# Designing a minibinder for a Bacteroidota four helix bundle protein

The target is a four helix bundle protein from a Bacteroidota bacterium.

Target sequence: MAKIENEFVKVFKKRTKKFAIETLKLCDELPYNQNSTRIISNQLGRSASSVAANYRAACVSRSDREFVSKVSISIEEGDESCFWLEVLDEGDFYADKGKIKSLLDEADQITRVISRSRQTMWKKLNLKP

Starting binder sequence: DESEEEKEREERDFILALELVEFLMEELEKSGGSASSKEKIKILREKYKEIQKEFEEFLKRNR

Backbone model:
């Protein structure tokens, strides 16, 4: 029988992976023959994938310090994902504004959850910037 | 020591689960308090207390 705390961590890992997949699907719809959308597709696809990959790596960290290191990367990539989604929206590079806003909200929520987790581990480690 | 690493990881998992549940409750409260949202918040509060109890037992076992 799975422990209750493991189930919630597993659910959140799955949520980050879903975010990466849906974002990559959006990136595949962007024209590759334009400099602007080519840059956005490459950068957003990379950053969204990195959110999920680094959070997954953090979950198997051997120490709280390693966890903080890995989630710090996920947070940076989550913020970058928000940036590129904002660029898509404000630059009118993609017609489905609802999909952009949905992914932007999801990126923001994922980043905020991970940031709170990092803050808690920082306090536990007595780390200060 | 792998035993200490496992304990540290388990403690971390408890903390992460509690923060996720708390975040989910906060998000539902922002969504305006529909009857469906209030029922979900109630379920999440029960889960929060369950995780807290398990965490307290974990800490006792490892002290």
């Amino acid at each position: 029988m799975a422990k209750i705390e493991n189930e919630f961590v597993k659910v959140f890992k799955k949520r980050t992976k879903k975010f990466a997949i849906e974002t990559l699907k959006l990136c595949d719809e962007l024209p590759y023959n334009q400099n602007s959308t080519r840059i956005i597709s490459n950068q957003l696809g990379r950053s969204a994938s990195s959110v999920a990959a680094n959070y997954r790596a953090a979950c198997v960290s051997r120490s709280d310090r390693e966890f903080v290191s890995k989630v710090s990367i996920s947070i940076e990539e989550g913020d970058e994902s928000c940036f590129w989604l904002e660029v898509l929206d404000e630059g009118d590079f993609y017609a489905d504004k609802g999909k952009i806003k949905s992914l932007l909200d999801e990126a923001d929520q994922i980043t905020r959850v991970i940031s709170r987790s990092r803050q808690t581990m920082w306090k536990k480690l007595n780390l200060k910037p | 020591d792998e035993s200490e690493e496992e304990k540290e990881r388990e403690e971390r998992d408890f903390i992460l689960a509690l923060e996720l549940v708390e975040f989910l409750m906060e998000e539902l409260e922002k969504s305006g308090g529909s009857a469906s949202s209030k029922e979900k918040i109630k379920i999440l509060r029960e889960k929060y207390k369950e995780i807290q109890k398990e965490f307290e037992e974990f800490l006792k076992r490892n002290r």

All structures and binding effects here are computed, and only experiments could confirm them.

## Binder helix 2 and its partner helix

What happens when Glu50 of the starting binder, the first baseline, becomes valine? Glu50Val is predicted to be tolerated, with no real change, and is not kept. The glutamate in helix 2 rests against target Ile4, which the shorter valine only grazes, so this contact probably matters little.

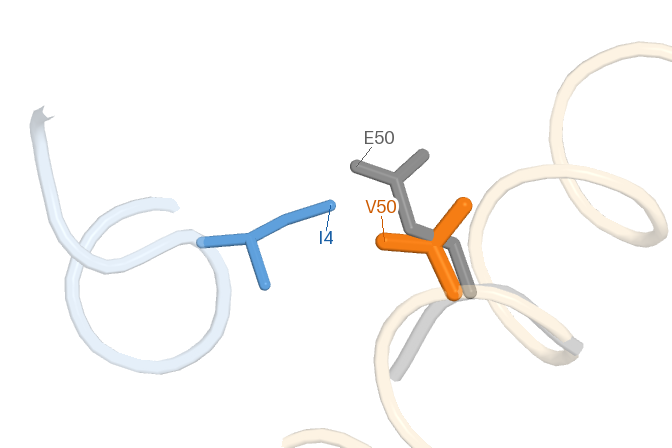
Glu50Val beside target Ile4, with the old side chain gray, the new one orange and target residues blue. Throughout, dashed lines are the polar contacts of just the one model drawn; only those that persist from model to model count as bonds in the text.

How does the binder fare with Arg9Phe and Ile51Ala? The mutant is predicted to bind far worse, and no reliable complex emerges. In the baseline, Arg9 in helix 1 only brushes target Cys59, while Ile51 covers target Ile4 and Phe8. Alanine may leave that hydrophobic patch exposed, though neither mutation is tested alone.

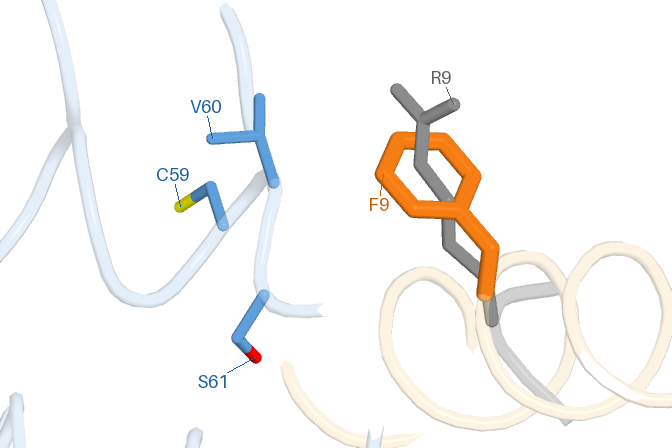
Arg9Phe with target Cys59, Val60 and Ser61.

What about Arg9Tyr, Phe14Leu, Phe23Thr and Ile51Ser together? The calculation strongly disfavors them and cannot place the binder with confidence. Baseline Phe14 lies against target Glu5, and Phe23 against target Gln109, Val113 and Arg116. As in the previous mutant, position 9 turns aromatic and position 51 shrinks, so the two failures may share a cause.

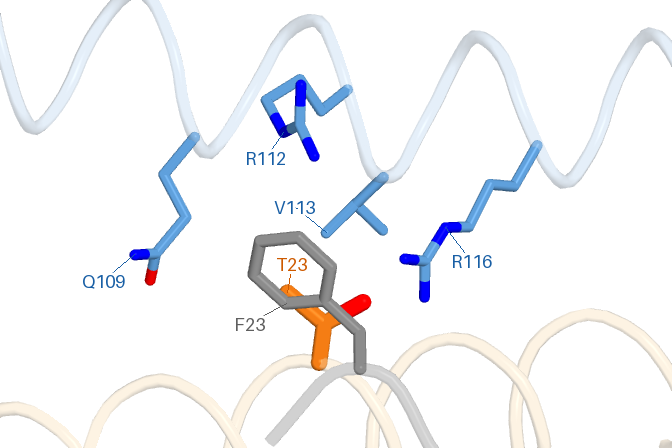
Phe23Thr with target Gln109, Arg112, Val113 and Arg116.

## The binding face of helix 1

What follows from Phe14Tyr, Leu16Trp, Leu20Lys and Val21Phe? They are predicted to be very damaging, leaving no dependable binding mode. Binder Leu16 sits against target Val9, Phe67 and Ser117, Leu20 against target Phe8 and Phe12, and Val21 against target Phe8. Larger rings could crowd this surface, and lysine would bring charge into an oily patch.

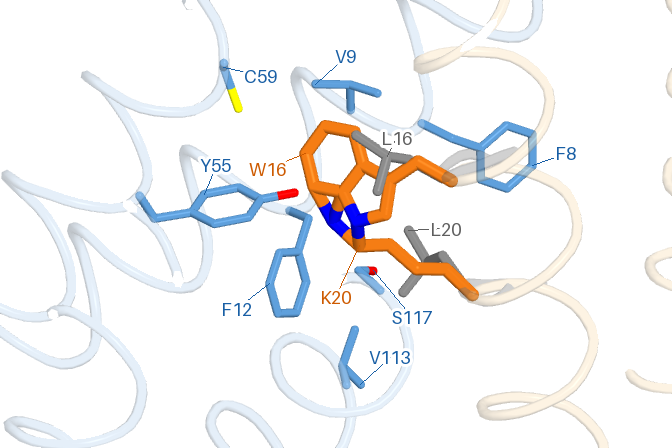
Leu16Trp and Leu20Lys, laid onto the baseline pose, with target Phe8, Val9, Phe12 and Tyr55.

How do Glu10Tyr and Phe14Asn affect binding? The predicted effect is strongly negative, with the binder's placement uncertain. Tyrosine removes the charge that pairs Glu10 with target Lys3, and asparagine removes the ring resting on target Glu5. Either loss could outweigh relief of the repulsion between binder Glu10 and target Glu5.

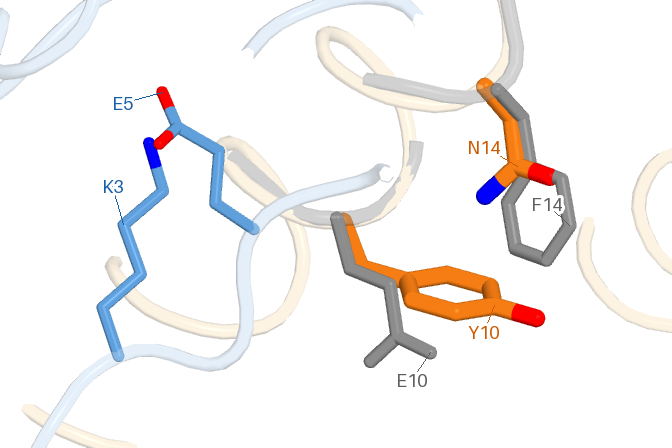
Glu10Tyr and Phe14Asn with target Lys3 and Glu5.

What do Glu5Tyr and Glu26Arg do to the binder? This mutant is predicted to bind worse. Tyr5 leans on target Arg62, as the glutamate does. At position 26, however, a salt bridge to target Arg116 gives way to neighboring positive charges, the likelier source of the penalty.

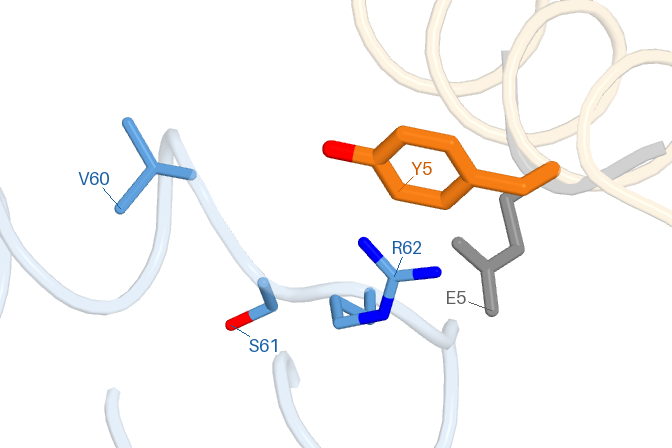
Glu5Tyr with target Val60, Ser61 and Arg62.

Where do Glu8Lys, Asp13Ser, Phe23Tyr and Glu26Gln lead? They are heavily disfavored by the calculation, which finds no convincing arrangement. Baseline Glu8 hydrogen-bonds to the backbone of target Asp64, and Asp13 touches target Glu5. Neutral Gln26 cannot form the salt bridge to target Arg116, and Tyr23 adds a hydroxyl near target Val113, but their separate effects are unknown.

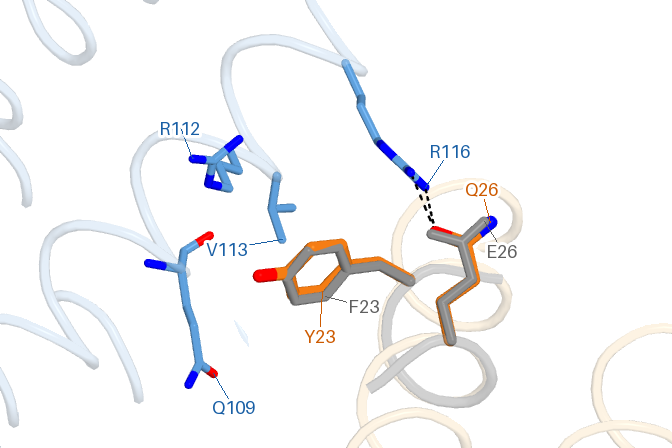
Phe23Tyr and Glu26Gln with target Gln109, Arg112, Val113 and Arg116.

What comes of Glu11Pro, Arg12Asp, Leu20Ala and Val21Thr? The mutant is predicted to bind much worse and has no trustworthy pose. Binder Glu11 normally pairs with target Lys124, and Arg12 with target Asp64. Proline could disrupt the helix, aspartate would repel Asp64, and the other mutations reduce the hydrophobic cover over target Phe8.

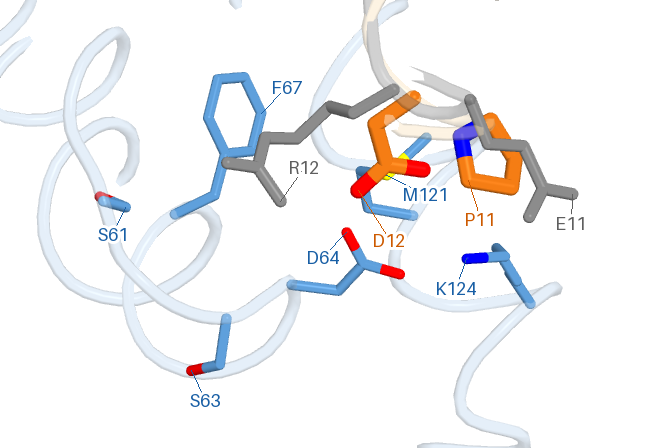
Arg12Asp and Glu11Pro, laid onto the baseline pose, with target Asp64, Phe67, Met121 and Lys124.

And Glu11Trp with Glu26Asp? This pair is predicted to be severely damaging, and the modelled complex is unreliable. Both glutamates form salt bridges in the baseline, to target Lys124 and Arg116 respectively. Tryptophan has no charge to offer, while aspartate keeps its charge but may lack the reach.

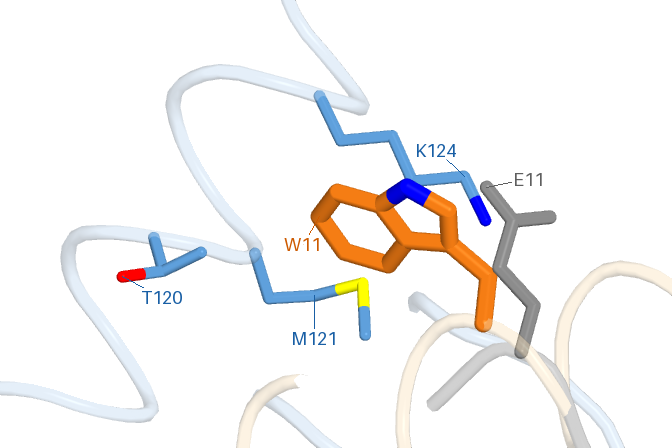
Glu11Trp with target Thr120, Met121 and Lys124.

How do Glu11Ala and Phe14Tyr compare with the baseline? Their predicted effect is negative. Tyr14 preserves the contact with target Glu5, but Ala11 hardly reaches target Lys124, and binder Glu8 loses its hold on target Ser63 and Asp64. The missing salt bridge to Lys124 is a plausible cause.

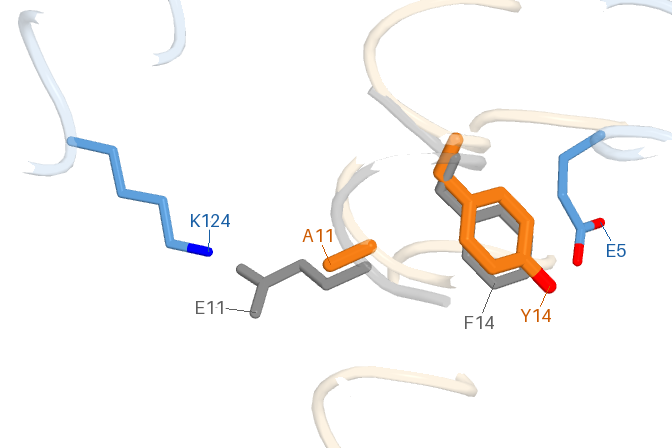
Phe14Tyr and Glu11Ala with target Glu5 and Lys124.

What is the effect of Arg12Phe with Leu16Val? The calculation strongly disfavors this mutant and settles on no clear binding mode. Baseline Arg12 bonds to target Asp64 and the backbone of Ser61 while lying against Phe67 and Met121. Phenylalanine cannot make those polar bonds, and a shorter Val16 may also loosen the packing on target Phe67.

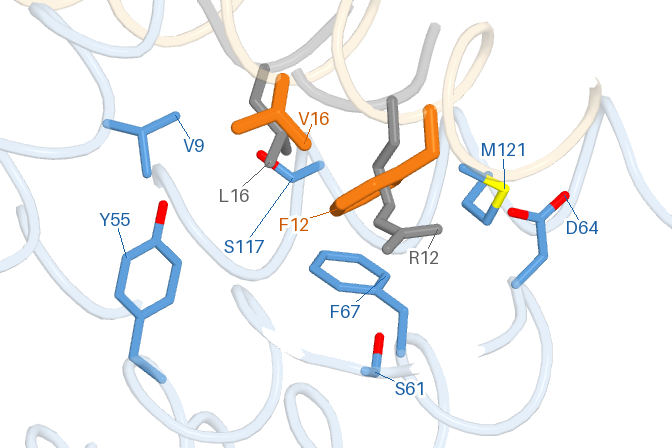
Arg12Phe and Leu16Val with target Val9, Tyr55, Ser61, Asp64 and Phe67.

## The middle of helix 1 and its flanks

What does Glu19Ala do alone? It is predicted to be highly advantageous and becomes the new baseline. The glutamate's hydrogen bond to target Thr120 disappears, and alanine nestles against target Arg116 and Ser117. Binder Ile15 now meets target Ser117 and Leu16 meets target Tyr55, although Glu8 loses its bond to target Asp64. A small, helix-friendly side chain seems to allow a closer fit that is worth more than the lost bonds.

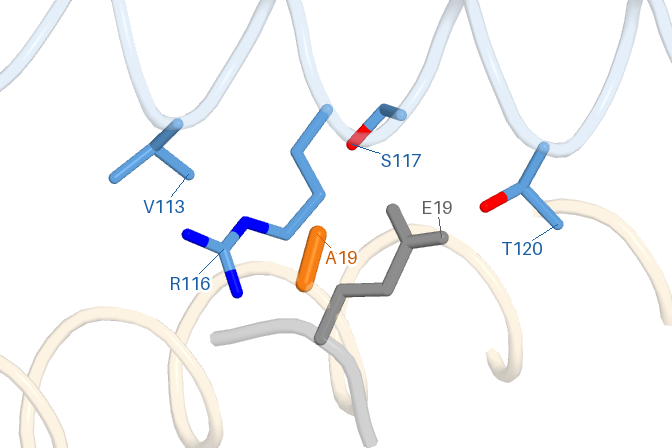
Glu19Ala with target Val113, Arg116, Ser117 and Thr120.

How does this baseline respond to Arg12Lys, Asp13Ser, Leu20Gly and Leu24Met? Predicted binding is far worse. Lys12 keeps the salt bridge to target Asp64 but loses the bond to Ser61, while Ser13 bonds to the backbone of target Asn6 and Met24 reaches target Phe8. Gly20 gives up nearly all of leucine's packing on target Phe8, Phe12 and Val113. That gap, along with glycine's tendency to weaken helices, may well dominate.

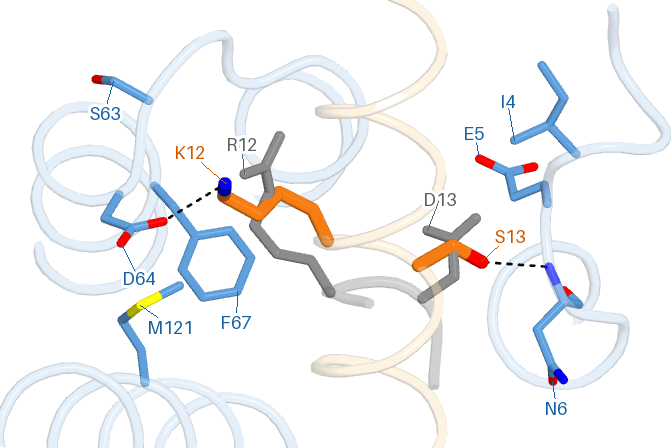
Arg12Lys and Asp13Ser with target Glu5, Asn6, Asp64 and Phe67.

What about Glu10Met and Glu27Asp? The predicted effect is again strongly negative. Met10 loses the salt bridge to target Lys3, and Asp27 loses the one to target Arg112, merely skimming target Gln109. As in the Glu26Asp mutant, aspartate may be too short to stand in for glutamate.

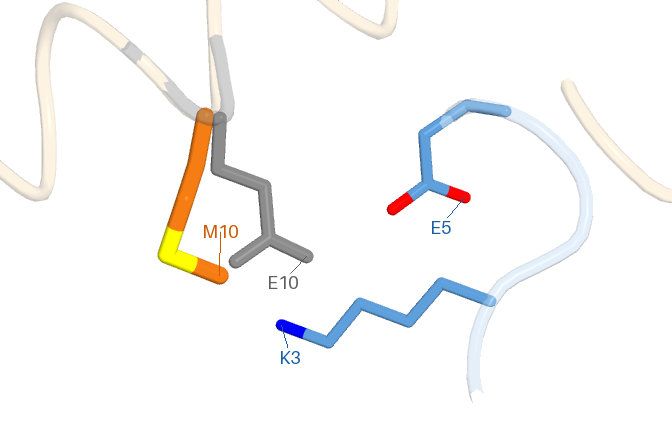
Glu10Met with target Lys3 and Glu5.

## Around the target's Ser61–Ser63 loop

What happens when Arg12Phe is paired with Phe23Val? The mutant is predicted to bind better, and both mutations join the baseline. Binder Phe12 trades arginine's polar bonds for packing alone, against target Ser61, Ser63, Asp64, Phe67 and Met121. Val23 stays on target Arg112 and Val113, and binder Glu26 gains a salt bridge to Arg112, perhaps because valine leaves more room. Arg12Phe fared badly earlier, so its effect appears to depend on the accompanying residues.

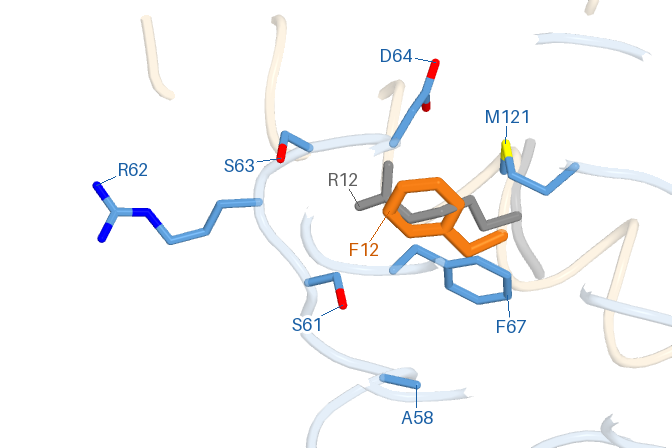
Arg12Phe with target Ser61, Ser63, Asp64, Phe67 and Met121.

How does Arg9Gln fare? It is predicted to be tolerated, without gain, so Arg9 stays. Glutamine keeps the contact with target Val60 and adds a hydrogen bond to its backbone. The position apparently needs no positive charge, and the extra bond brings no evident benefit.

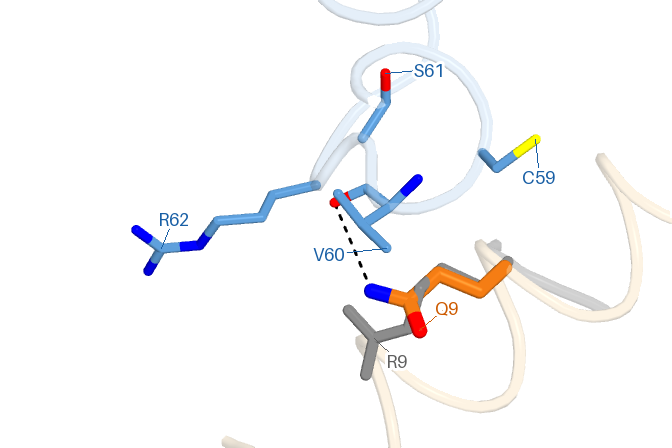
Arg9Gln with target Cys59, Val60, Ser61 and Arg62.

What results from Glu4Arg, Glu5Leu, Glu8Leu and Leu16Val? The calculation favors this mutant, which becomes the baseline. Binder Leu5 and Leu8 both lie along target Arg62, which Arg4 only brushes, and replacing Glu8 removes a negative charge near target Asp64. Val16 keeps target Val9 and Tyr55 but lets go of Phe67. Less repulsion and more nonpolar packing could explain the gain, although no single mutation can be credited.

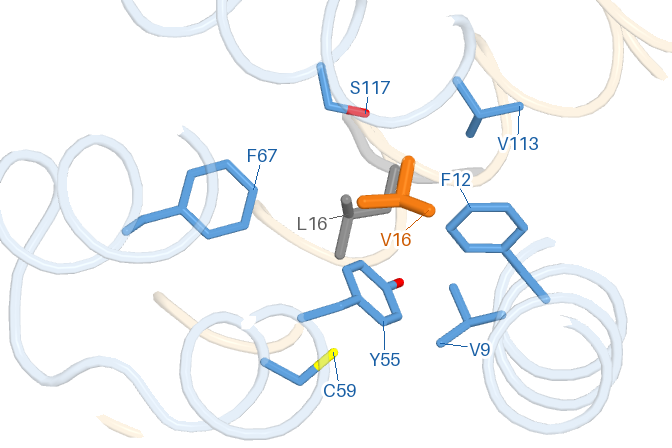
Leu16Val with target Val9, Phe12, Tyr55 and Phe67.

Where do Leu5Phe, Leu8Asn, Glu11Phe and Glu27Met take the design? They are predicted to be very damaging. Phe5 shifts from target Arg62 to Val60, and Asn8 swaps packing on Arg62 for a bond to its backbone. Phe11 and Met27 still touch the target but forfeit the salt bridges to its Lys124 and Arg112, and binder Glu26 also loses Arg112. The added hydrophobic surface seems a poor substitute for these charge pairs.

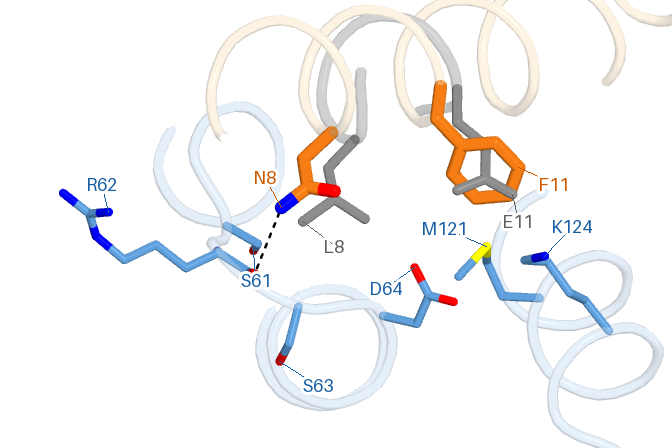
Glu11Phe and Leu8Asn with target Arg62, Asp64, Met121 and Lys124.

What do Glu10Lys and Phe12Met change in the binder? Predicted binding stays about level, and the baseline is retained. Lys10 escapes the repulsion from target Glu5 but makes no lasting contact, so glutamate seems dispensable here in this baseline. Met12 keeps target Phe67 and exchanges Ser61 and Met121 for Cys59, suggesting that a flexible hydrophobic side chain can also serve.

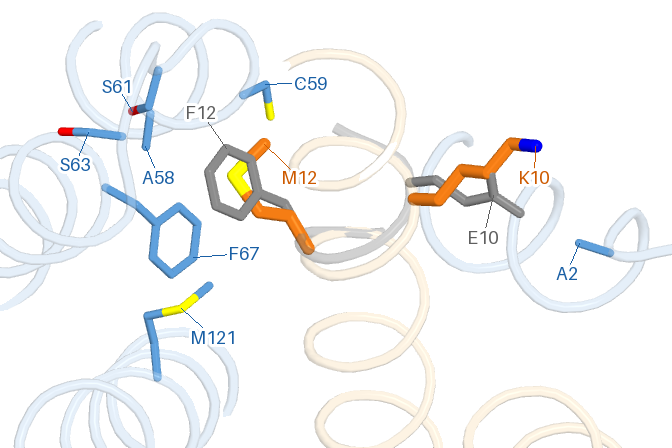
Phe12Met and Glu10Lys with target Cys59, Ser61, Phe67 and Met121.

## The interface as a whole

Which design comes out best? It carries Glu4Arg, Glu5Leu, Glu8Leu, Arg12Phe, Leu16Val, Glu19Ala and Phe23Val, and is predicted to bind far better than the start, with a confidently modelled interface.

Final binder sequence: DESRLEKLREEFDFIVALALVEVLMEELEKSGGSASSKEKIKILREKYKEIQKEFEEFLKRNR

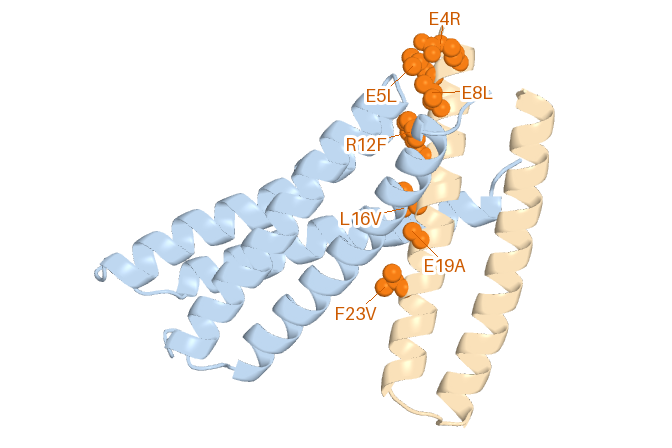
The final complex, with the target pale blue, the binder pale orange and the mutated side chains as orange spheres.

What does this target want from a binder? The predictions favor a helix with a hydrophobic center and a small residue at position 19, where alanine against target Val113 and Arg116 is the one gain traced to a single mutation. Binder Leu20, Val21 and Ile51 cover target Phe8, Val16 meets target Val9 and Tyr55, and Val23 meets target Val113. A large hydrophobic residue at 12 suits target Phe67, and leucines at 5 and 8 suit the stem of target Arg62.

Around that center, the predictions favor glutamates: binder 11 for target Lys124, and 22, 26 and 27 for target Arg116 and Arg112. They argue against neutralizing, shortening or reversing the acids at 11, 26 and 27, shrinking Leu20 or Ile51, and placing charge against target Phe8. Most of these cautions rest on combined mutations, so they describe trends more firmly than individual effects.